Student: The target is a DUF309 domain-containing protein from Bacillales.

Target sequence: MTFPLEYIDFLVHFHGDRDYFECHELLEEYWKEVDIRNKESVWVGLIQLAVANYHHRRGNFNGALRTLKKALRIISSNEELIQKLGLNPLTLVDQIKERKAAIEERHDYQSMNLPIQSSELLEQCKARSKELSMTWLLESDLTNTQIVHRHKERDRTTVIEERNKAKQKKTNRRQ

Starting binder sequence: QYVELSGLSDEEKEELFELLDEALDELEGVDESVFFILMAMNHQNLEAVIEEVIELNGGNTVISIEDFAKYFAEIFQQ

Computed backbone of the complex, before any changes:
């Protein structure tokens, strides 16, 4: 096997159930094993890409933009490694730039499909998708609140977000 | 380093995100989820956090970035 299992499972979730929180957990765990505290690691770039999609889907445009900008910078600086990971680096950079522009215009989230160039990687992802009973290249299910709003148990972001929504309604009300 | 929390412009909010990321990285015992939360905040989220930090800081709108980071971690690690 030429690709780490955590990377394969990242791709399967990214293109299957679109569970971007799980994507981040898988690669964060791997990053801690192989490249801990290197915030410029290619793994951090891929984590940031998943986090950007997580927040874009939830309507957090500023968070999506901030994380996608960091993903773009890191991925653009690691094109050789991206290619070794079986992705087309130039196509990936172009996809991220296009998504960044869409987020800046506050366009709605759409599923992203990474440009897998290695036929070996693609076959491993498809086989792994079958093992996990997932549909490869499934579009996001925006009604699946467990995946869309997935977070750690100690994450108080939901409380802060609800306060923000209540305050925003008061200040942005139109008659 | 000290920051005035009232009346921040959008550019000043982005600068605060960067300062806070650096200050949190220097604190001991900060859970990695706190960095994830910070990464994904928008300006309205930061405004709500600022209001909570001012309250924790006894109503004082002037705070060191180190103290802001300590309060930030306290808010989100629970």
């Amino acid at each position: 096997m030429t690709f780490p299992l955590e990377y394969i499972d990242f791709l399967v979730h990214f293109h299957g159930d679109r569970d971007y929180f799980e994507c981040h957990e898988l690669l964060e765990e791997y990053w801690k094993e192989v490249d801990i505290r290197n915030k410029e690691s290619v793994w951090v770039g891929l984590i940031q890409l998943a986090v950007a999609n997580y927040h874009h889907r939830r309507g957090n445009f500023n968070g999506a933009l901030r994380t996608l900008k960091k993903a773009l910078r890191i991925i653009s600086s690691n094109e050789e490694l991206i290619q070794k990971l079986g992705l087309n680096p130039l196509t990936l950079v172009d996809q991220i730039k296009e998504r960044k522009a869409a987020i800046e215009e506050r366009h709605d989230y759409q599923s992203m499909n990474l440009p897998i160039q290695s036929s070996e990687l693609l076959e491993q992802c498809k086989a792994r998708s079958k093992e996990l009973s997932m549909t490869w290249l499934l579009e996001s299910d925006l009604t699946n609140t467990q995946i869309v709003h997935r977070h750690k148990e100690r994450d108080r972001t939901t409380v802060i977000e609800e306060r923000n929504k209540a305050k925003q309604k008061k200040t942005n009300r139109r008659q | 380093q000290y920051v005035e929390l009232s009346g921040l412009s959008d550019e000043e909010k982005e600068e605060l995100f960067e300062l806070l990321d650096e200050a949190l990285d220097e604190l001991e015992g900060v859970d990695e989820s706190v960095f994830f939360i910070l990464m994904a905040m928008n300006h309205q989220n930061l405004e709500a956090v600022i209001e909570e930090v001012i309250e924790l800081n006894g109503g004082n709108t002037v705070i060191s970035i180190e103290d802001f980071a300590k309060y930030f971690a306290e808010i989100f690690q629970q």

Structures and mutation effects here all come from computation, with no experimental measurement.

What do Glu32Val and Glu52Asp do to the binder?

Tutor: The variant scores below the start. Valine removes a charge from helix 2, and aspartate shortens an acidic side chain in helix 3. Neither design has a reliable placement on the target, so contacts cannot explain the difference.

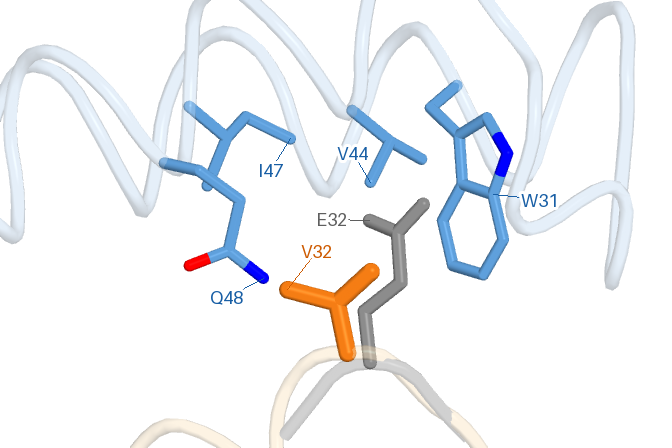
Binder Glu32Val, with the old binder overlaid on the new pose, shows the old side chain in gray, the new in orange, and target Trp31, Val44, Ile47 and Gln48 in blue. Only one of the repeated predictions is pictured each time, with dashes for its possible hydrogen bonds; the text follows the consensus of the predictions, so the two can differ.

Student: How about Phe36Leu, Asn45His and Gln78Glu?

Tutor: They come out behind in the prediction. Helix 2 loses an aromatic ring, helix 3 gains an imidazole, and the last residue becomes acidic. How the binder sits remains uncertain.

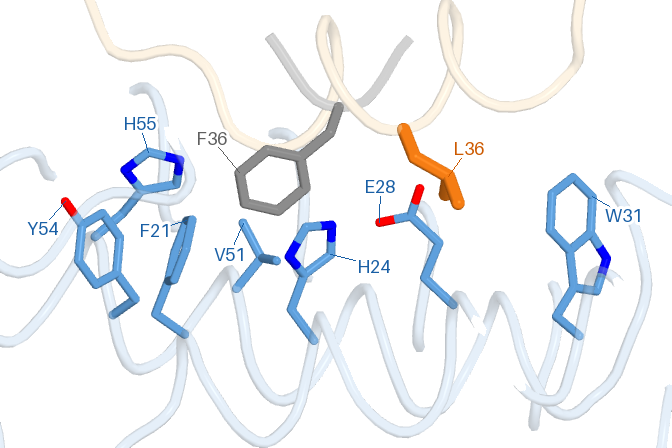
Binder Phe36Leu is shown with target Phe21, His24, Glu28 and Trp31.

Student: And Met39Ala with Gln44Asp and Asn45Glu?

Tutor: That is a predicted loss. It trims a hydrophobic side chain in helix 2 and puts two acids side by side in helix 3, with no trustworthy interface to show which matters.

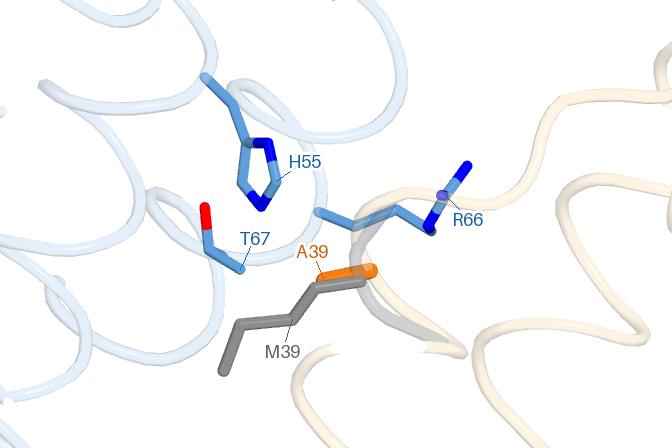
Binder Met39Ala is overlaid near target His55, Arg66 and Thr67.

Student: What happens with Asp25Glu, Met41Gly and Ala48Lys?

Tutor: This is expected to be a weaker binder than the start. An acid lengthens in helix 1, the loop after helix 2 becomes more flexible, and helix 3 gains a positive charge. The binding position is still unresolved.

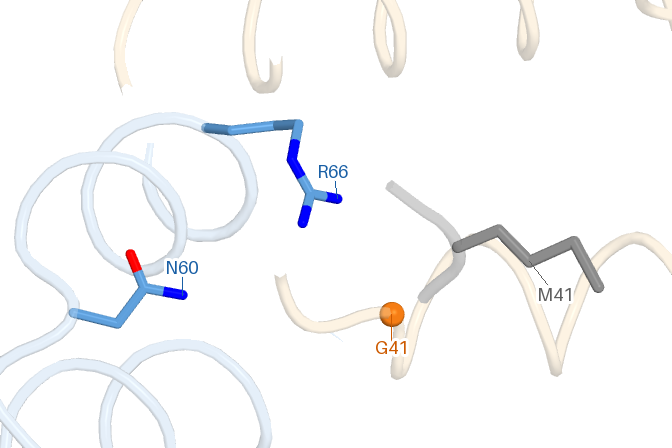
Binder Met41Gly appears with target Asn60 and Arg66.

Student: What about Asn42Arg, Phe76Leu and Gln78Glu?

Tutor: The variant scores below the start. It adds a positive charge to that same loop, removes a ring from helix 4 and makes the final residue acidic. No dependable contacts emerge to explain the result.

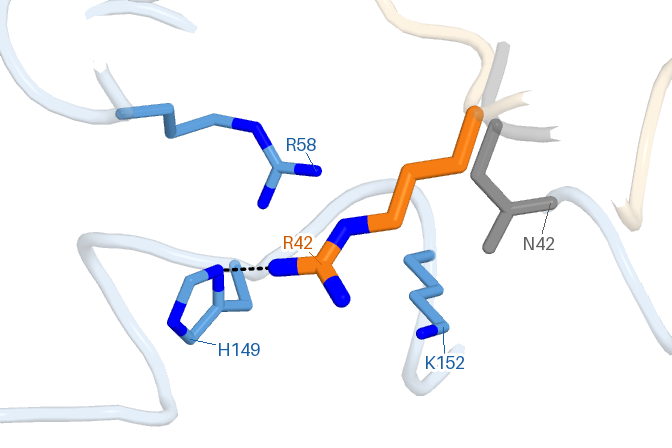
Binder Asn42Arg is overlaid beside target Arg58, His149 and Lys152.

Student: How do Glu32Tyr, Phe36His and Gln78Asp fare?

Tutor: They come out behind in the prediction, again without a settled pose. Helix 2 trades an acid for a ring and a hydrophobic ring for a polar one. Every variant with an acid at position 78 has lost, but each also carries other mutations.

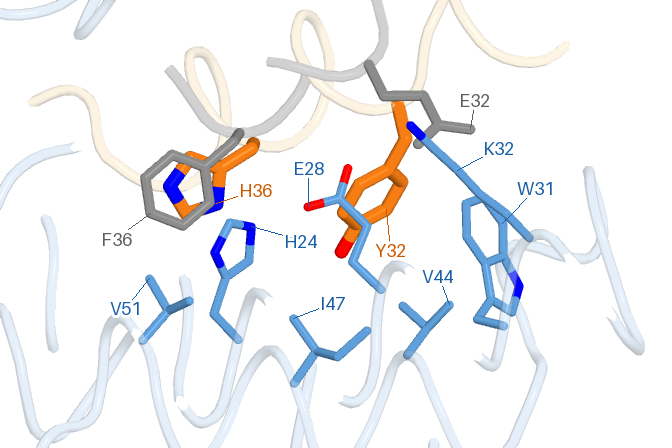
Binder Glu32Tyr and Phe36His are drawn with target His24, Glu28, Trp31 and Lys32.

Student: Suppose we take Met39Arg and Ala48Leu?

Tutor: The pair gives a predicted loss. A hydrophobic position in helix 2 becomes charged, and a small one in helix 3 becomes bulky. The modelled complex is too uncertain to blame either.

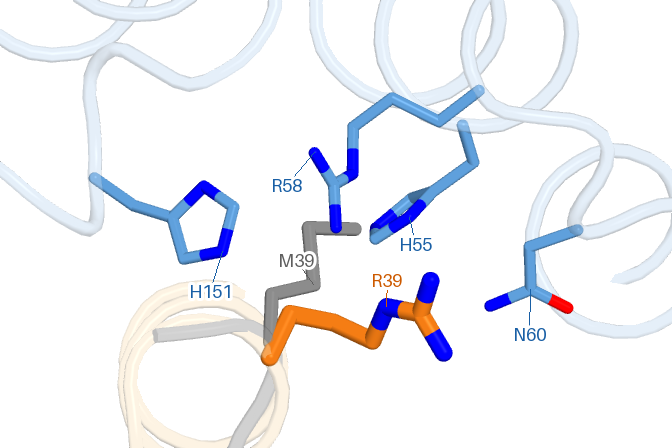
Binder Met39Arg is overlaid near target His55, Arg58, Asn60 and His151.

Student: What of Phe36Met and Met41Leu?

Tutor: This variant is expected to bind more weakly than the start. Both the helix 2 position and the loop position stay hydrophobic but change shape, and the binder still finds no clear site.

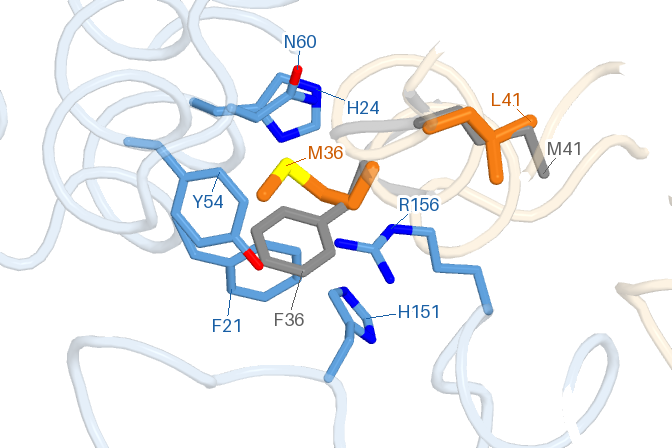
Binder Phe36Met and Met41Leu are overlaid with target Phe21, His24, Tyr54 and Asn60.

Student: And Met41Trp, His43Thr and Asn45Tyr?

Tutor: They score below the start. Two large rings and a branched side chain arrive around the beginning of helix 3. Aromatic rings can bury a lot of surface, but these yield no credible docking.

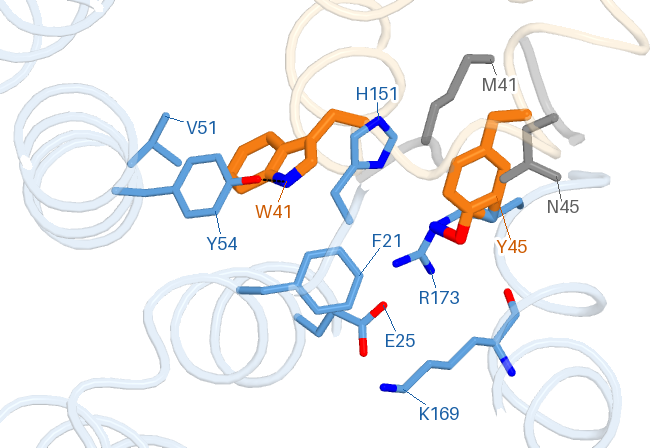
Binder Met41Trp and Asn45Tyr are overlaid among target Phe21, Glu25, Tyr54 and His151.

Student: What is the effect of Asp31Leu with Glu51Asp?

Tutor: It is a predicted loss. The loop before helix 2 swaps an acid for a hydrophobic group, and an acid in helix 3 shortens. With the placement unsettled, the cause is unclear.

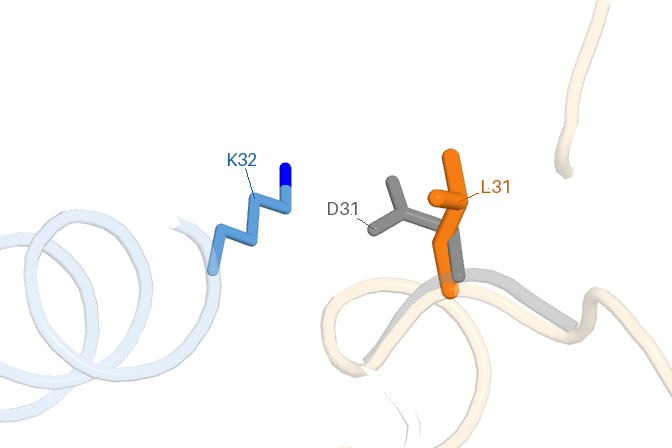
Binder Asp31Leu is overlaid next to target Lys32.

Student: How about Asp21Tyr and Phe36Asn?

Tutor: They come out behind in the prediction, with no reliable interface. Helix 1 loses a charge and helix 2 loses its ring at position 36. Leucine, histidine, methionine and asparagine there have all appeared in losing variants, though never alone.

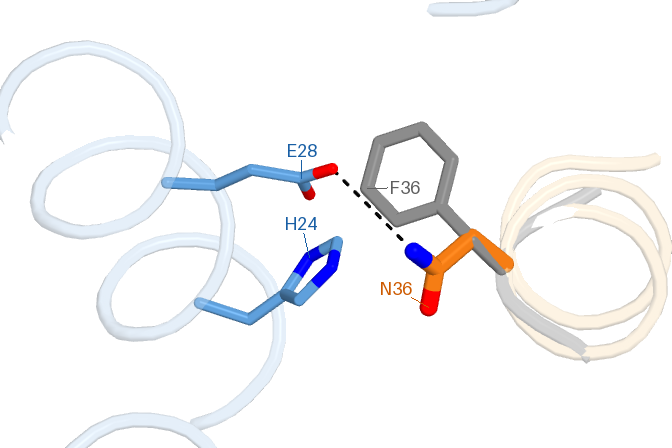
Binder Phe36Asn is overlaid near target His24 and Glu28.

Student: What do Asp21Pro, Leu38Lys and Glu52Arg do?

Tutor: The variant scores below the start. Proline tends to disrupt a helix and may do so in helix 1, while helices 2 and 3 become more positive. Its position is also uncertain, so the start remains the best design so far.

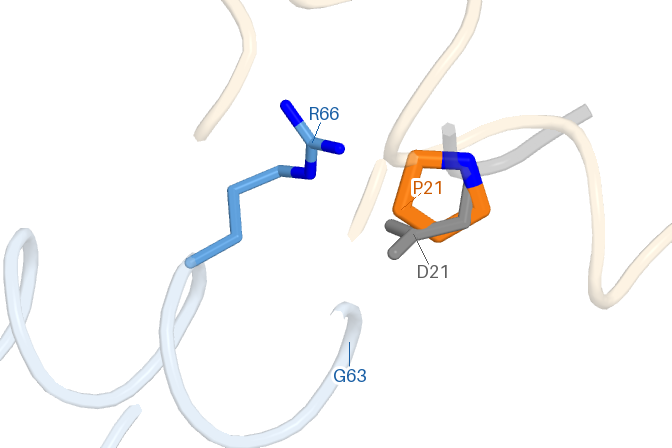
Binder Asp21Pro is overlaid beside target Gly63 and Arg66.

Student: And Ser33Asp with Asn45Gln?

Tutor: This pair comes out ahead in the prediction and becomes the best design so far. Where the serine and asparagine had no dependable contacts, there is now a well-defined interface. Binder Asp33, in helix 2, forms salt bridges with target Lys152 and Arg154, although it also lies near the like charges of target Glu25 and Glu28. Binder Gln45, in helix 3, rests against target Thr157 and Glu161.

The new charge pairs may help fix the orientation, and glutamine may offer useful reach. Length alone is an incomplete explanation, since glutamate at 45 appeared in a losing variant, where its charge might have been unwelcome near target Glu161. Neither mutation can be credited separately.

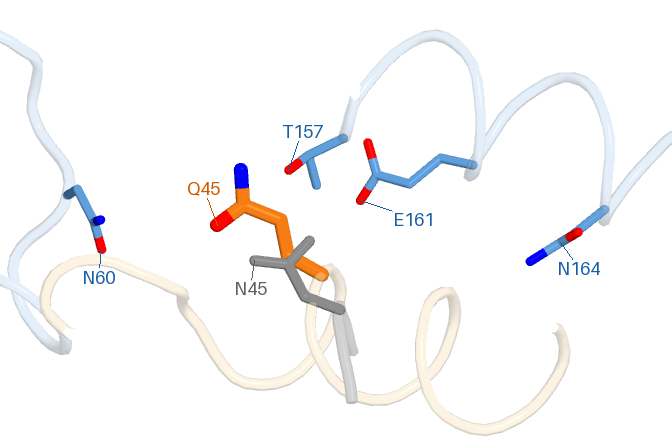
Binder Asn45Gln is shown with target Asn60, Thr157, Glu161 and Asn164.

Student: On that design, what do Leu27Glu, Glu32Trp and Gly58His do?

Tutor: They score below the best design so far, and the pose becomes uncertain again. Binder positions 27 and 58 lie in loops and had no consistent contact with the target. Binder Glu32 lay against target Glu28, Trp31 and Lys32 and paired with target Lys39. Tryptophan removes the like-charge contact with Glu28 but cannot make that salt bridge, which may be the greater cost. The loop mutations could also disturb the fold.

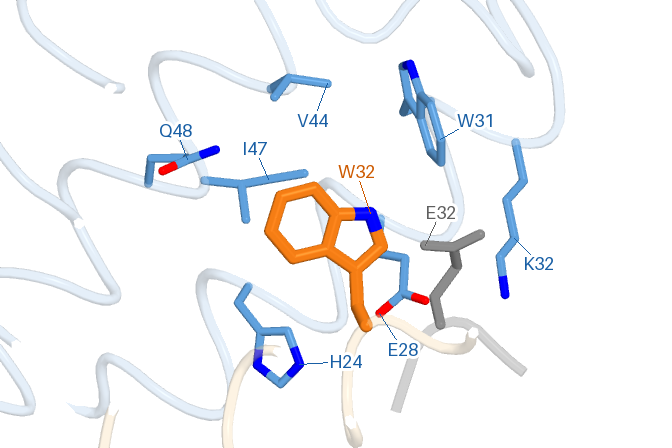
Binder Glu32Trp appears with target Glu28, Trp31, Lys32 and Val44.

Student: What about Phe17Gln with Gly58Leu?

Tutor: That is a large predicted loss against the best design so far. Binder Phe17, in helix 1, leaned on target Arg66, and the variant has no reliable placement. An aromatic face suits arginine's flat, charged group, and glutamine may be a poor substitute. However, both variants that replace binder Gly58 lose their defined pose, so that loop may need glycine's flexibility.

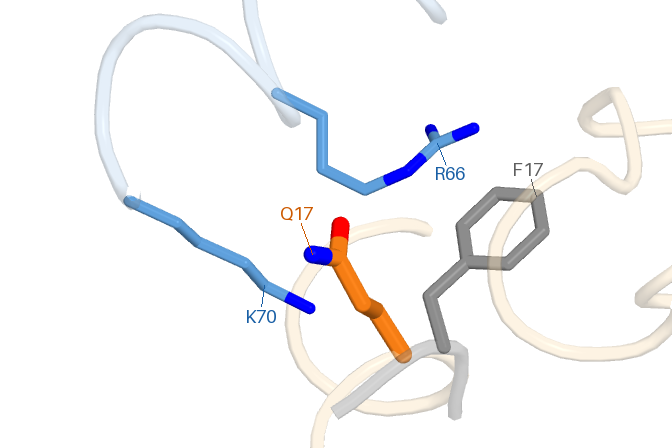
Binder Phe17Gln, with the variant overlaid on the earlier design's pose, is shown beside target Arg66 and Lys70.

Student: How do Leu38Gly, Ala40Phe and Glu55Asp fare?

Tutor: The variant is expected to be a much stronger binder, and becomes the best design so far. At the end of helix 2, binder Ala40 touched target His55 and made a backbone hydrogen bond to target Asn60. Phe40 instead nestles among target Phe21, His24, Val51 and Tyr54, a largely aromatic and hydrophobic patch that suits a ring. Binder position 38 only grazes target Arg66 before and after, and the shorter Asp55 in helix 3 keeps the salt bridge to target Lys167.

Elsewhere, binder Glu14 now meets target Asn62, and binder Asp21 pairs with target Lys70. Binder Glu32 leaves target Glu28 and Lys32 and gains contact with target Ile36, easing a like-charge encounter. Phe40 is the likeliest source of the gain, but no variant isolates it.

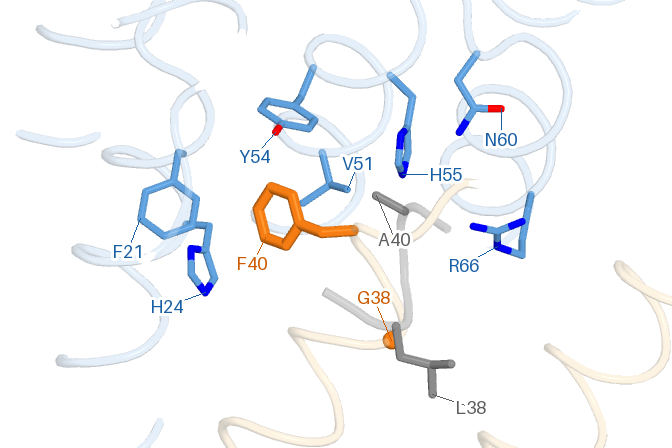
Binder Ala40Phe and Leu38Gly are drawn with target Phe21, His24, Val51, Tyr54 and Arg66.

Student: And Glu32Met, Gln44Asn and Ala48Thr?

Tutor: They come out behind the best design so far in the prediction. Binder Glu32 touched target Trp31 and Ile36 and formed a salt bridge with target Lys39. Methionine lies against target Trp31, Arg37 and Lys39 but cannot pair charges. Binder position 44 has no steady target contact either way. Binder Ala48 touched target Ile160 and made a backbone hydrogen bond to target Asn164. Threonine keeps Ile160 and adds target Thr157 and Glu161, but loses the bond.

Binder Asp25 and Glu52 also gain packing, against target Lys39 and Ile160 respectively. The added packing may not repay the two lost polar interactions.

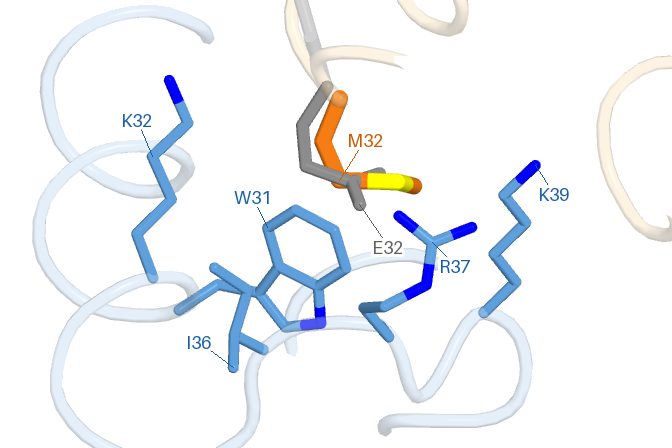
Binder Glu32Met is shown with target Trp31, Ile36, Arg37 and Lys39.

Student: Which design is best overall?

Tutor: The one carrying Ser33Asp, Leu38Gly, Ala40Phe, Asn45Gln and Glu55Asp. It scores far above the start and has a well-defined predicted interface.

Final binder sequence: QYVELSGLSDEEKEELFELLDEALDELEGVDEDVFFIGMFMNHQQLEAVIEEVIDLNGGNTVISIEDFAKYFAEIFQQ

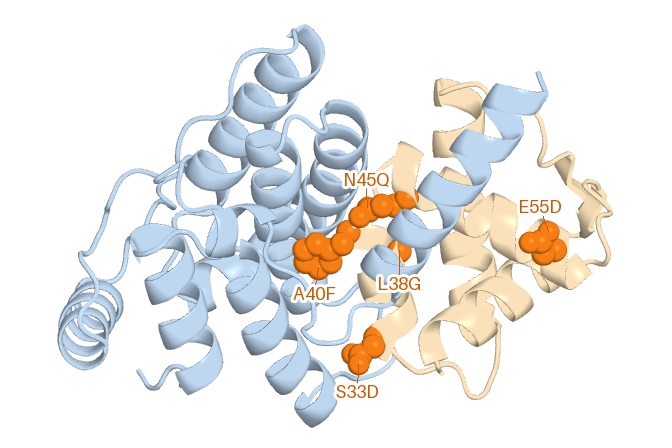
The final complex shows the target in pale blue and the binder in pale orange, with side chains that differ from the start as orange spheres.

Student: So what does this target want from a binder?

Tutor: The predictions favor a hydrophobic center on binder helix 2. Phe40 covers target Phe21, His24, Val51 and Tyr54, Phe36 meets target His24, Glu28, Trp31 and Ile47, and Met39 lies against target Gln48 and Val51. Further out, binder Phe17 rests on target Arg66, and binder Phe76 on target Arg156, Thr157 and Ile160.

Around that center they favor acids facing the target's basic residues. Binder Glu14 pairs with target Arg66, Glu18 and Asp21 with Lys70, Asp25 and Glu32 with Lys39, Asp33 with Lys32 and Lys152, Glu52 with Arg163, and Asp55 with Lys167. In helix 3, a neutral glutamine at 45 hydrogen-bonds to target Glu161, and a small alanine at 48 fits against target Ile160 while its backbone bonds to Asn164.

They disfavor giving up the acid at binder position 32, the rings at 17 and 36, the methionine at 39 or the glycine at 58, and enlarging Ala48. These cautions are tentative, because every variant combines mutations and many have no reliable pose.